# A nanobody against a Halobaculum tetratricopeptide repeat-containing protein

Target sequence: MPDDEDDATDPTGLPAPAAPDDHPADVESALTHLVKSARDAVREGRPDEAVAAVDTARTVARNKLPDGAWAERIVHGCDRVADLAADDPPVAIEYLDAMRRRLP

Starting nanobody, numbered sequentially: EVQLVESGGGLVQPGRSLTLSCAASGFTFDPYFMGWYRQAPGKQRELVAAIVGEYAVYADSVKGRFTISRDNAKNSIYLQMNSLRPEDTALYYCAALPSLRPPRFYWGQGTQVTVSS

The two are predicted to dock like this:
């Protein structure tokens, strides 16, 4: 396992990459399903639900992910989706798909 | 069917406390996420507090004043709101992302909290 603890990822392993500090499965699972829920809401014309889902994901990321590039990319994507979910759904979906690729 | 039923809202004076309750049914009480949102008139619904696994997360505006908790025996979560301010006035919603397929965000009907003299 390479890398420092705060930026620890395991992109080559079978298990999903874990955030440091013993709690990666619950946090990563919540983020993954929040991003999926937001994507479905955007596709189905429910931008208010998408915004709620990404606002929640941003808060989870800020509170529970270690500082670093991974957390920053999730937070950035959430902010972009919140801005775009109603006004440009296809671009919002591109951000959600990019975030999903960074989540196990 | 998933159901979330909030209770405990009311009218209180600034500086006082309230406890909100949310009883859940229709899924195994092991959601990916469960928490509280609020919506003031003319504003977007915003996250207040949530439980993710065994962790609590809070919006910055309520940290130190609000505490979320869970009682698995009652399939419930609670929001203890201390030091209430007029800007906490809102309709408070319980929300969950159950571990069901497809994973969908579910909302309660809301309970009103009004903080006023």
């Amino acid at each position: 396992m390479p890398d420092d603890e705060d930026d620890a990822t395991d992109p080559t392993g079978l298990p999903a990459p874990a955030a440091p500090d013993d709690h990666p499965a619950d946090v990563e699972s919540a983020l993954t399903h929040l991003v999926k829920s937001a994507r479905d809401a955007v596709r189905e014309g429910r931008p208010d639900e998408a915004v709620a889902a990404v606002d929640t994901a941003r808060t989870v990321a800020r509170n529970k992910l270690p500082d670093g590039a991974w957390a920053e990319r999730i937070v950035h994507g959430c902010d972009r989706v919140a801005d775009l979910a109603a006004d440009d759904p296809p671009v919002a979906i591109e951000y959600l798909d990019a975030m999903r690729r960074r989540l196990p | 069917e998933v159901q979330l039923v909030e209770s405990g809202g009311g009218l209180v004076q600034p500086g006082r406390s309230l406890t909100l309750s949310c009883a859940a049914s229709g899924f195994t009480f092991d959601p990916y996420f469960m928490g509280w949102y609020r919506q003031a008139p003319g504003k977007q619904r915003e996250l207040v507090a949530a439980i993710v696994g065994e962790y609590a997360v809070y919006a910055d505006s309520v940290k130190g004043r609000f505490t979320i908790s869970r009682d698995n025996a009652k399939n419930s979560i609670y929001l203890q709101m201390n030091s209430l301010r007029p800007e906490d006035t809102a309709l408070y919603y319980c929300a969950a992302l159950p571990s069901l397929r497809p994973p969908r965000f579910y909302w309660g009907q809301g309970t009103q909290v009004t903080v006023s003299s």

All structures and outcomes here come from computed predictions, not measurements.

## CDR1 and CDR3

The first variant is p.Phe33Val + p.Arg101Pro + p.Pro102Arg. Of these binder residues, only Phe33 has a steady contact, with target Thr56. The variant is predicted to bind more strongly than the starting nanobody and becomes the parent sequence. Val33 meets target Leu34, while Arg102 sits near the like-charged target Arg43. The aliphatic pairing may help, but no change is isolated.

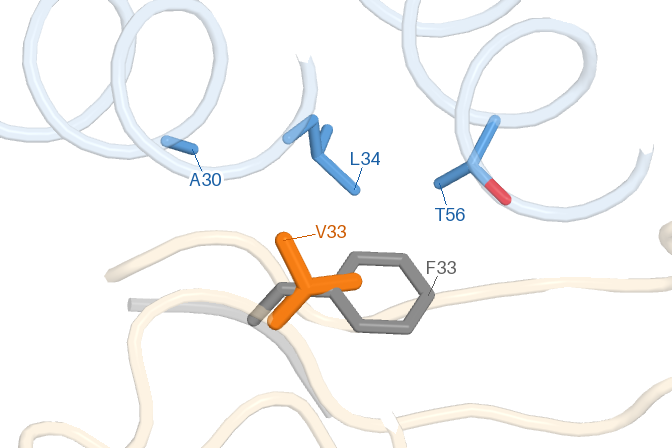
p.Phe33Val, old side chain gray and new orange, with target Ala30, Leu34 and Thr56 in blue. Only one of the repeated predictions is pictured each time, with dashes for its possible hydrogen bonds; the text follows the consensus of the predictions, so the two can differ.

In p.Val57Ile + p.Phe105Tyr, the original valine touches target Thr59, Val60, Asn63 and Lys64, and the phenylalanine target Leu34 and Ala53. The modelled interaction roughly matches that of the parent sequence, which stays. Ile57 keeps only target Thr59, whereas Tyr105 keeps both partners, suggesting that either aromatic ring fits.

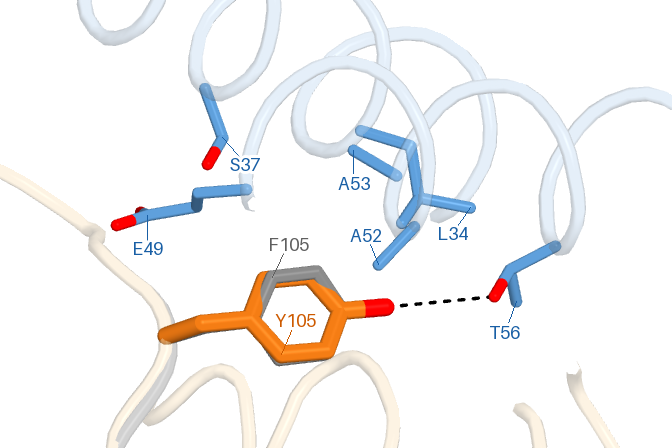
p.Phe105Tyr, old binder superposed on the new pose, with target Leu34, Ala53 and neighbours.

Next, p.Arg104Gly + p.Phe105Ser replaces an arginine salt-bridged to target Glu49 and the ring against target Leu34 and Ala53. It confers greatly diminished predicted binding and is dropped. Ser105 hydrogen-bonds to target Glu49, but the pose shifts and binder Leu97 leaves target His33 and Leu34. Losing the ring, the charge or both could be responsible.

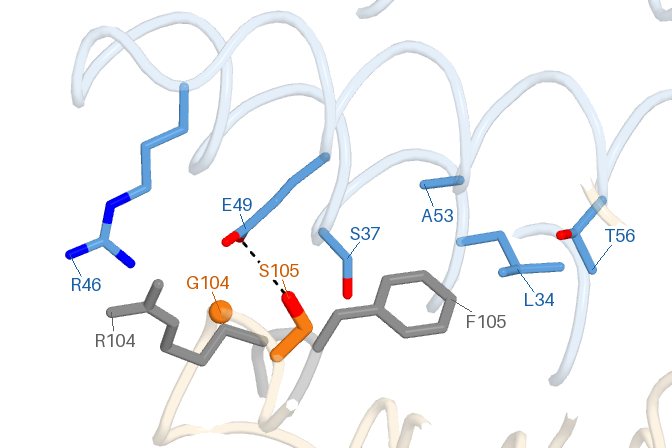
p.Arg104Gly + p.Phe105Ser, with target Leu34, Arg46, Glu49 and Ala53.

## CDR2 and the neighbouring loops

Before p.Tyr55Val + p.Tyr58Phe + p.Phe105Pro, binder Tyr55 touches target Pro24, Val27 and Lys64, Tyr58 has a backbone hydrogen bond with target Asn63, and Phe105 covers target Leu34 and Ala53. According to the prediction, the variant binds worse, so it is discarded. The pose moves: Val55 trades target Pro24 for Asp26, Phe58 keeps the bond, and Pro105 reaches only target Ala52. Proline probably cannot replace the aromatic surface.

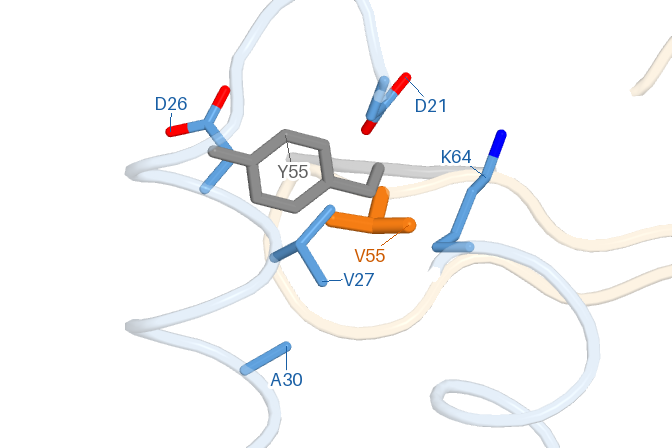
p.Tyr55Val, old binder superposed on the new pose, with target Asp26, Val27 and Lys64.

The pair p.Tyr32Ser + p.Tyr55Asn replaces that same Tyr55 and a tyrosine that rests against and hydrogen-bonds to target His33. It is favorable for predicted binding and is carried forward. Ser32 keeps both interactions, Asn55 touches only target Lys64, and binder Leu47, Val52 and Pro103 gain contacts. Smaller side chains may let the loops settle closer.

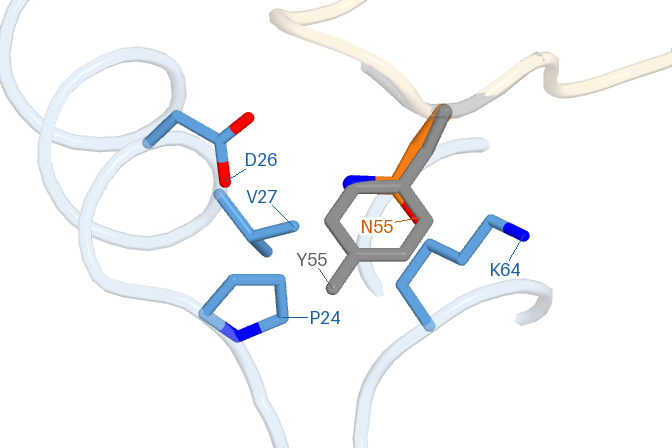
p.Tyr55Asn, with target Pro24, Asp26, Val27 and Lys64.

## Around target Ala30, His33 and Leu34

With p.Ser32Phe + p.Val52His + p.Leu97Tyr, the outgoing serine touches target His33, the valine target Ala30, and the leucine target His33 and Leu34. This binder is predicted to fall far short of the parent sequence and is dropped. No reliable pose emerges, so crowding against the helix is only a guess.

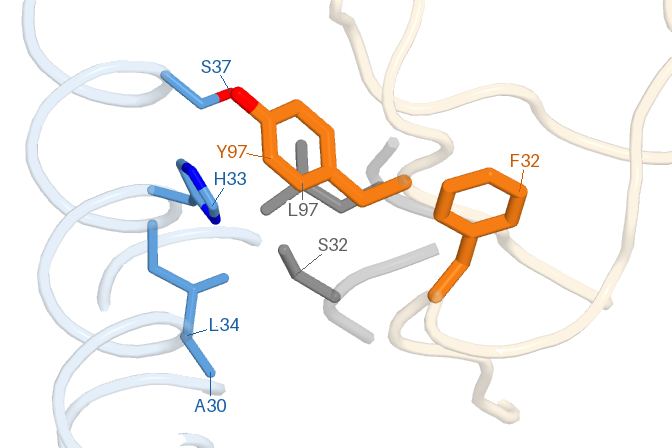
p.Ser32Phe + p.Leu97Tyr overlaid on the earlier pose, with target Ala30, His33, Leu34 and Ser37.

The variant p.Leu97Asp + p.Arg102Asn + p.Phe105Asn replaces two residues touching target Leu34 and an arginine now salt-bridged to target Asp40. It is a far weaker binder in the model and is not kept. Its placement is uncertain, but polar side chains probably suit the hydrophobic patch poorly.

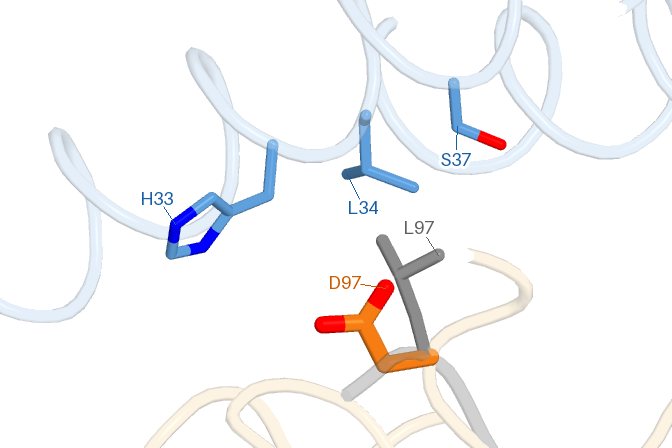
p.Leu97Asp overlaid on the earlier pose, with target His33, Leu34 and Ser37.

In p.Val52Ile + p.Leu97Ala, the valine on target Ala30 grows and the leucine on target His33 and Leu34 shrinks. The computed interaction is much weaker, and the parent sequence stays. Ile52 adds target Val60, but Ala97 only grazes target Leu34 and Ser37, and binder Ser32 and Arg102 lose their hydrogen bond and salt bridge. Alanine is probably too short to support the packing.

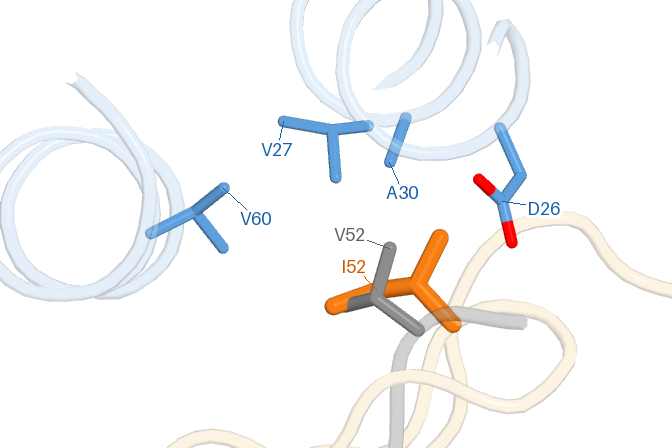
p.Val52Ile, with target Asp26, Val27, Ala30 and Val60.

The changes p.Ser32Val + p.Val52Leu + p.Ala56Thr affect contacts with target His33, Ala30 and, faintly, Lys64, respectively. They confer improved predicted binding and enter the parent sequence. Val32 stays against target His33 without the hydrogen bond, Leu52 spans target Ala30 and Val60, and Thr56 forms a backbone hydrogen bond with target Lys64. Fuller hydrophobic packing may contribute.

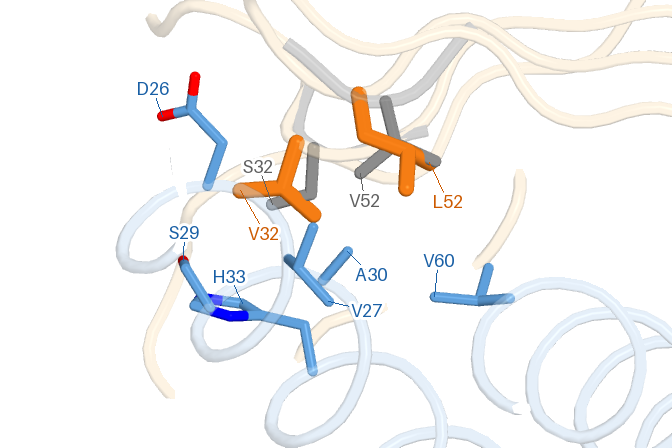
p.Ser32Val + p.Val52Leu, with target Ala30, His33, Val60 and neighbours.

## The CDR1 and CDR3 rim

Of the residues replaced in p.Thr28Pro + p.Asp30Pro + p.Leu100Val, only the leucine makes even slight contact, with target His33. The variant is predicted to bind worse and is set aside. None of the new residues holds a contact, so the interface offers no clear explanation; the prolines might constrain CDR1.

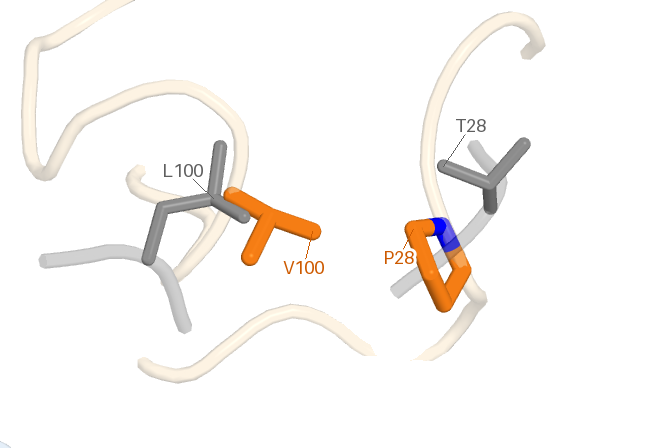
p.Thr28Pro + p.Leu100Val, with no target residue near enough to draw.

All the residues replaced in p.Val32Leu + p.Leu97Trp + p.Leu100Asp border target His33, and Leu97 also touches target Leu34. The combination is strongly unfavorable for modelled binding and is dropped. Leu32 keeps its partner, Asp100 has none, and Trp97 exchanges target Leu34 for a hydrogen bond to target Ser37. Leucine's shape may matter more at binder position 97 than bulk.

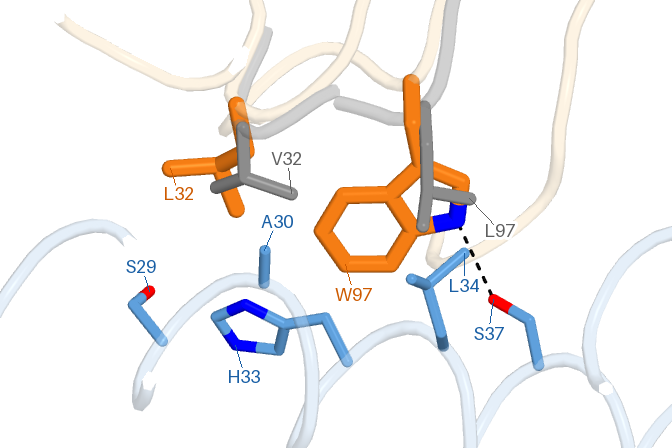
p.Val32Leu + p.Leu97Trp, with target His33, Leu34, Ser37 and neighbours.

The pair p.Asp30Pro + p.Leu100Val revisits the aspartate without a steady partner and the leucine brushing target His33. It underperforms the parent sequence in predicted binding and is discarded. Neither new residue engages the target, and binder Pro103 loses its backbone hydrogen bond with target Ser37. A decline therefore does not require p.Thr28Pro.

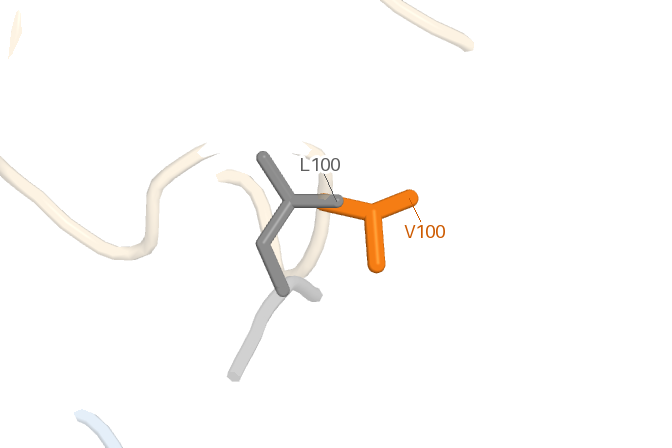
p.Leu100Val, with no target residue near enough to draw.

In p.Glu54Gly + p.Ser99Asn + p.Arg102Ser, the original glutamate has a backbone hydrogen bond with target Asp26, the serine skims target His33, and the arginine pairs with target Asp40 and Glu44. Predicted binding is about the same, so the parent sequence remains. Gly54 makes backbone hydrogen bonds with target His23 and Asp26, and Asn99 hydrogen-bonds to target His33, perhaps offsetting the lost salt bridges.

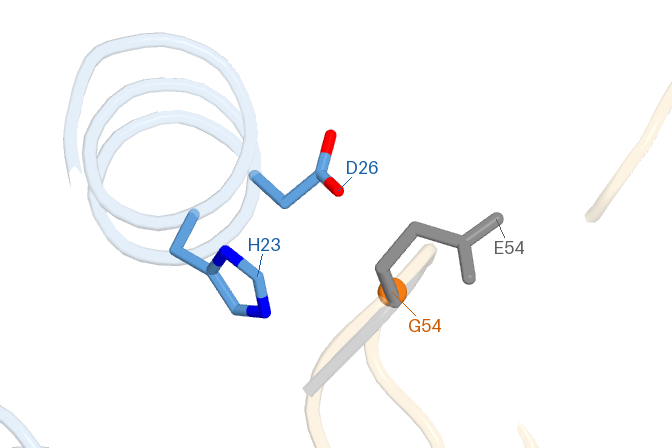
p.Glu54Gly, with target His23 and Asp26.

Next, p.Phe29Ser + p.Leu100Val replaces a phenylalanine lacking steady target contact and the leucine beside target His33. The modelled interaction roughly matches the parent sequence's, and neither change is kept. Both new residues stay off the target. Since Val100 is tolerated here, binder Pro30 is the likelier cause of the declines in the variants carrying both.

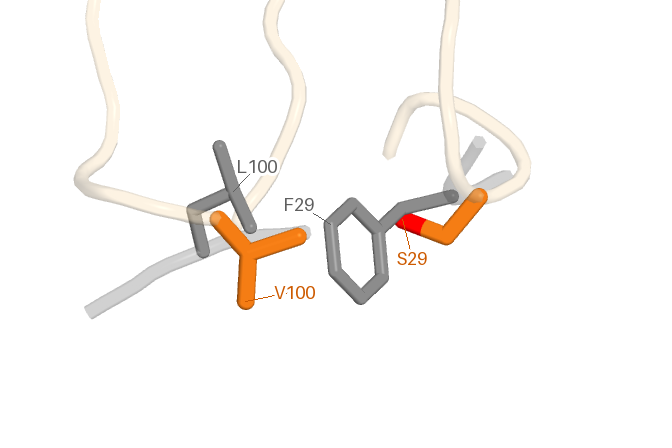
p.Phe29Ser + p.Leu100Val, with no target residue near enough to draw.

## Across the helical face

Before p.Val33Met + p.Leu52Ile + p.Ala59Thr, the valine touches target Ala30 and Leu34, the leucine target Ala30 and Val60, and the alanine just reaches target Thr59. The set confers no clear change in predicted binding and is not adopted. Met33 meets target Leu34 and Thr56, Ile52 adds target Asp26, and binder Thr59 stays marginal. Similar hydrophobic side chains seem acceptable.

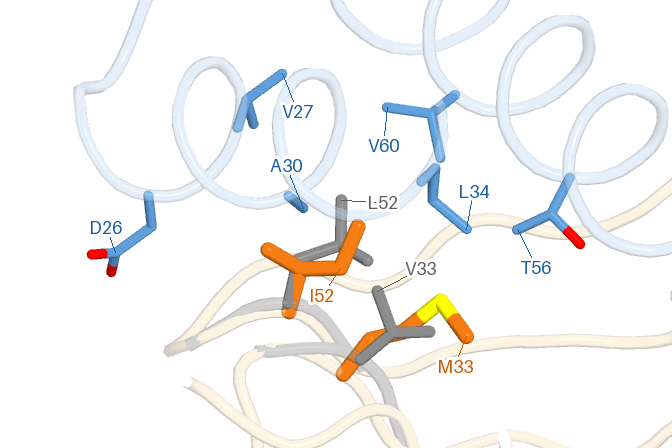
p.Val33Met + p.Leu52Ile, with target Asp26, Ala30, Leu34, Thr56 and Val60.

With p.Tyr58Ala + p.Arg104Leu + p.Phe105Lys, the outgoing tyrosine has a backbone bond with target Asn63, the arginine grazes target Ser37, and the phenylalanine covers target Leu34 and Ala53. The variant is predicted to bind far worse and is dropped. Leu104 gains a backbone hydrogen bond with target Ser37, but Ala58 and Lys105 hardly reach the target. Uncovering the hydrophobic patch is again a plausible cause.

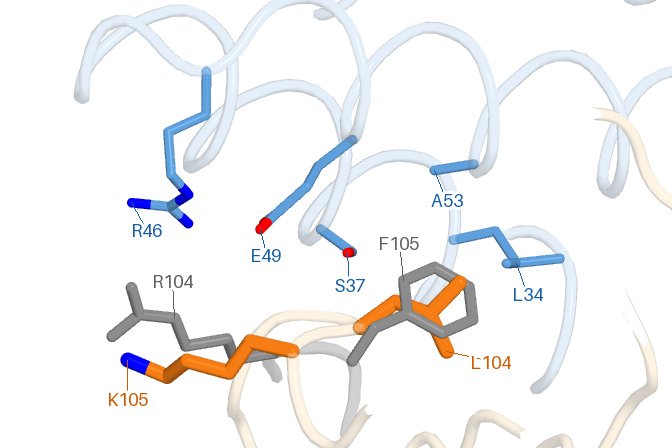
p.Arg104Leu + p.Phe105Lys, with target Leu34, Ser37, Glu49 and Ala53.

In p.Gly53Pro + p.Asn55Ile + p.Leu100His, the original asparagine lies against target Val27 and Lys64, while the glycine and leucine brush target Asp26 and His33, respectively. The set is highly unfavorable for predicted binding and is discarded. Ile55 keeps only target Lys64, and binder Val33 and Leu52 lose target Ala30 and Val60, respectively. Proline may distort CDR2, though its effect is not isolated.

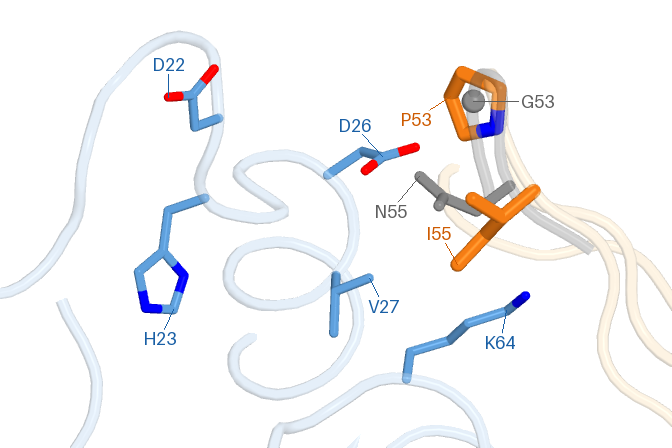
p.Gly53Pro + p.Asn55Ile, with target Asp26, Val27, Lys64 and neighbours.

## The whole interface

The best design carries p.Tyr32Val + p.Phe33Val + p.Val52Leu + p.Tyr55Asn + p.Ala56Thr + p.Arg101Pro + p.Pro102Arg. It is predicted to bind far better than the start, with a confidently modelled interface.

Final sequence: EVQLVESGGGLVQPGRSLTLSCAASGFTFDPVVMGWYRQAPGKQRELVAAILGENTVYADSVKGRFTISRDNAKNSIYLQMNSLRPEDTALYYCAALPSLPRPRFYWGQGTQVTVSS

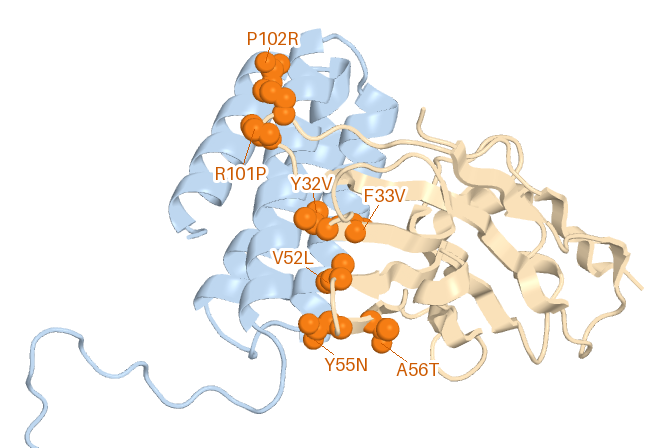
The final complex, target pale blue and binder pale orange, with side chains that differ from the start as orange spheres.

The predictions favor hydrophobic cover of target Leu34 and its neighbours, with leucine at binder position 97 and an aromatic ring at 105. Modest side chains suit binder positions 32 and 33, and a branched aliphatic at 52 spans target Ala30 and Val60. Binder Asn55 and Val57 meet target Lys64, framework Tyr37 and Leu47 hold target Thr56, and CDR2 adds backbone hydrogen bonds. The salt bridges of binder Arg102 appear replaceable.

Although every change comes in combination, the predictions argue against replacing binder Leu97, removing the aromatic ring at 105, or putting proline at 30 or 53.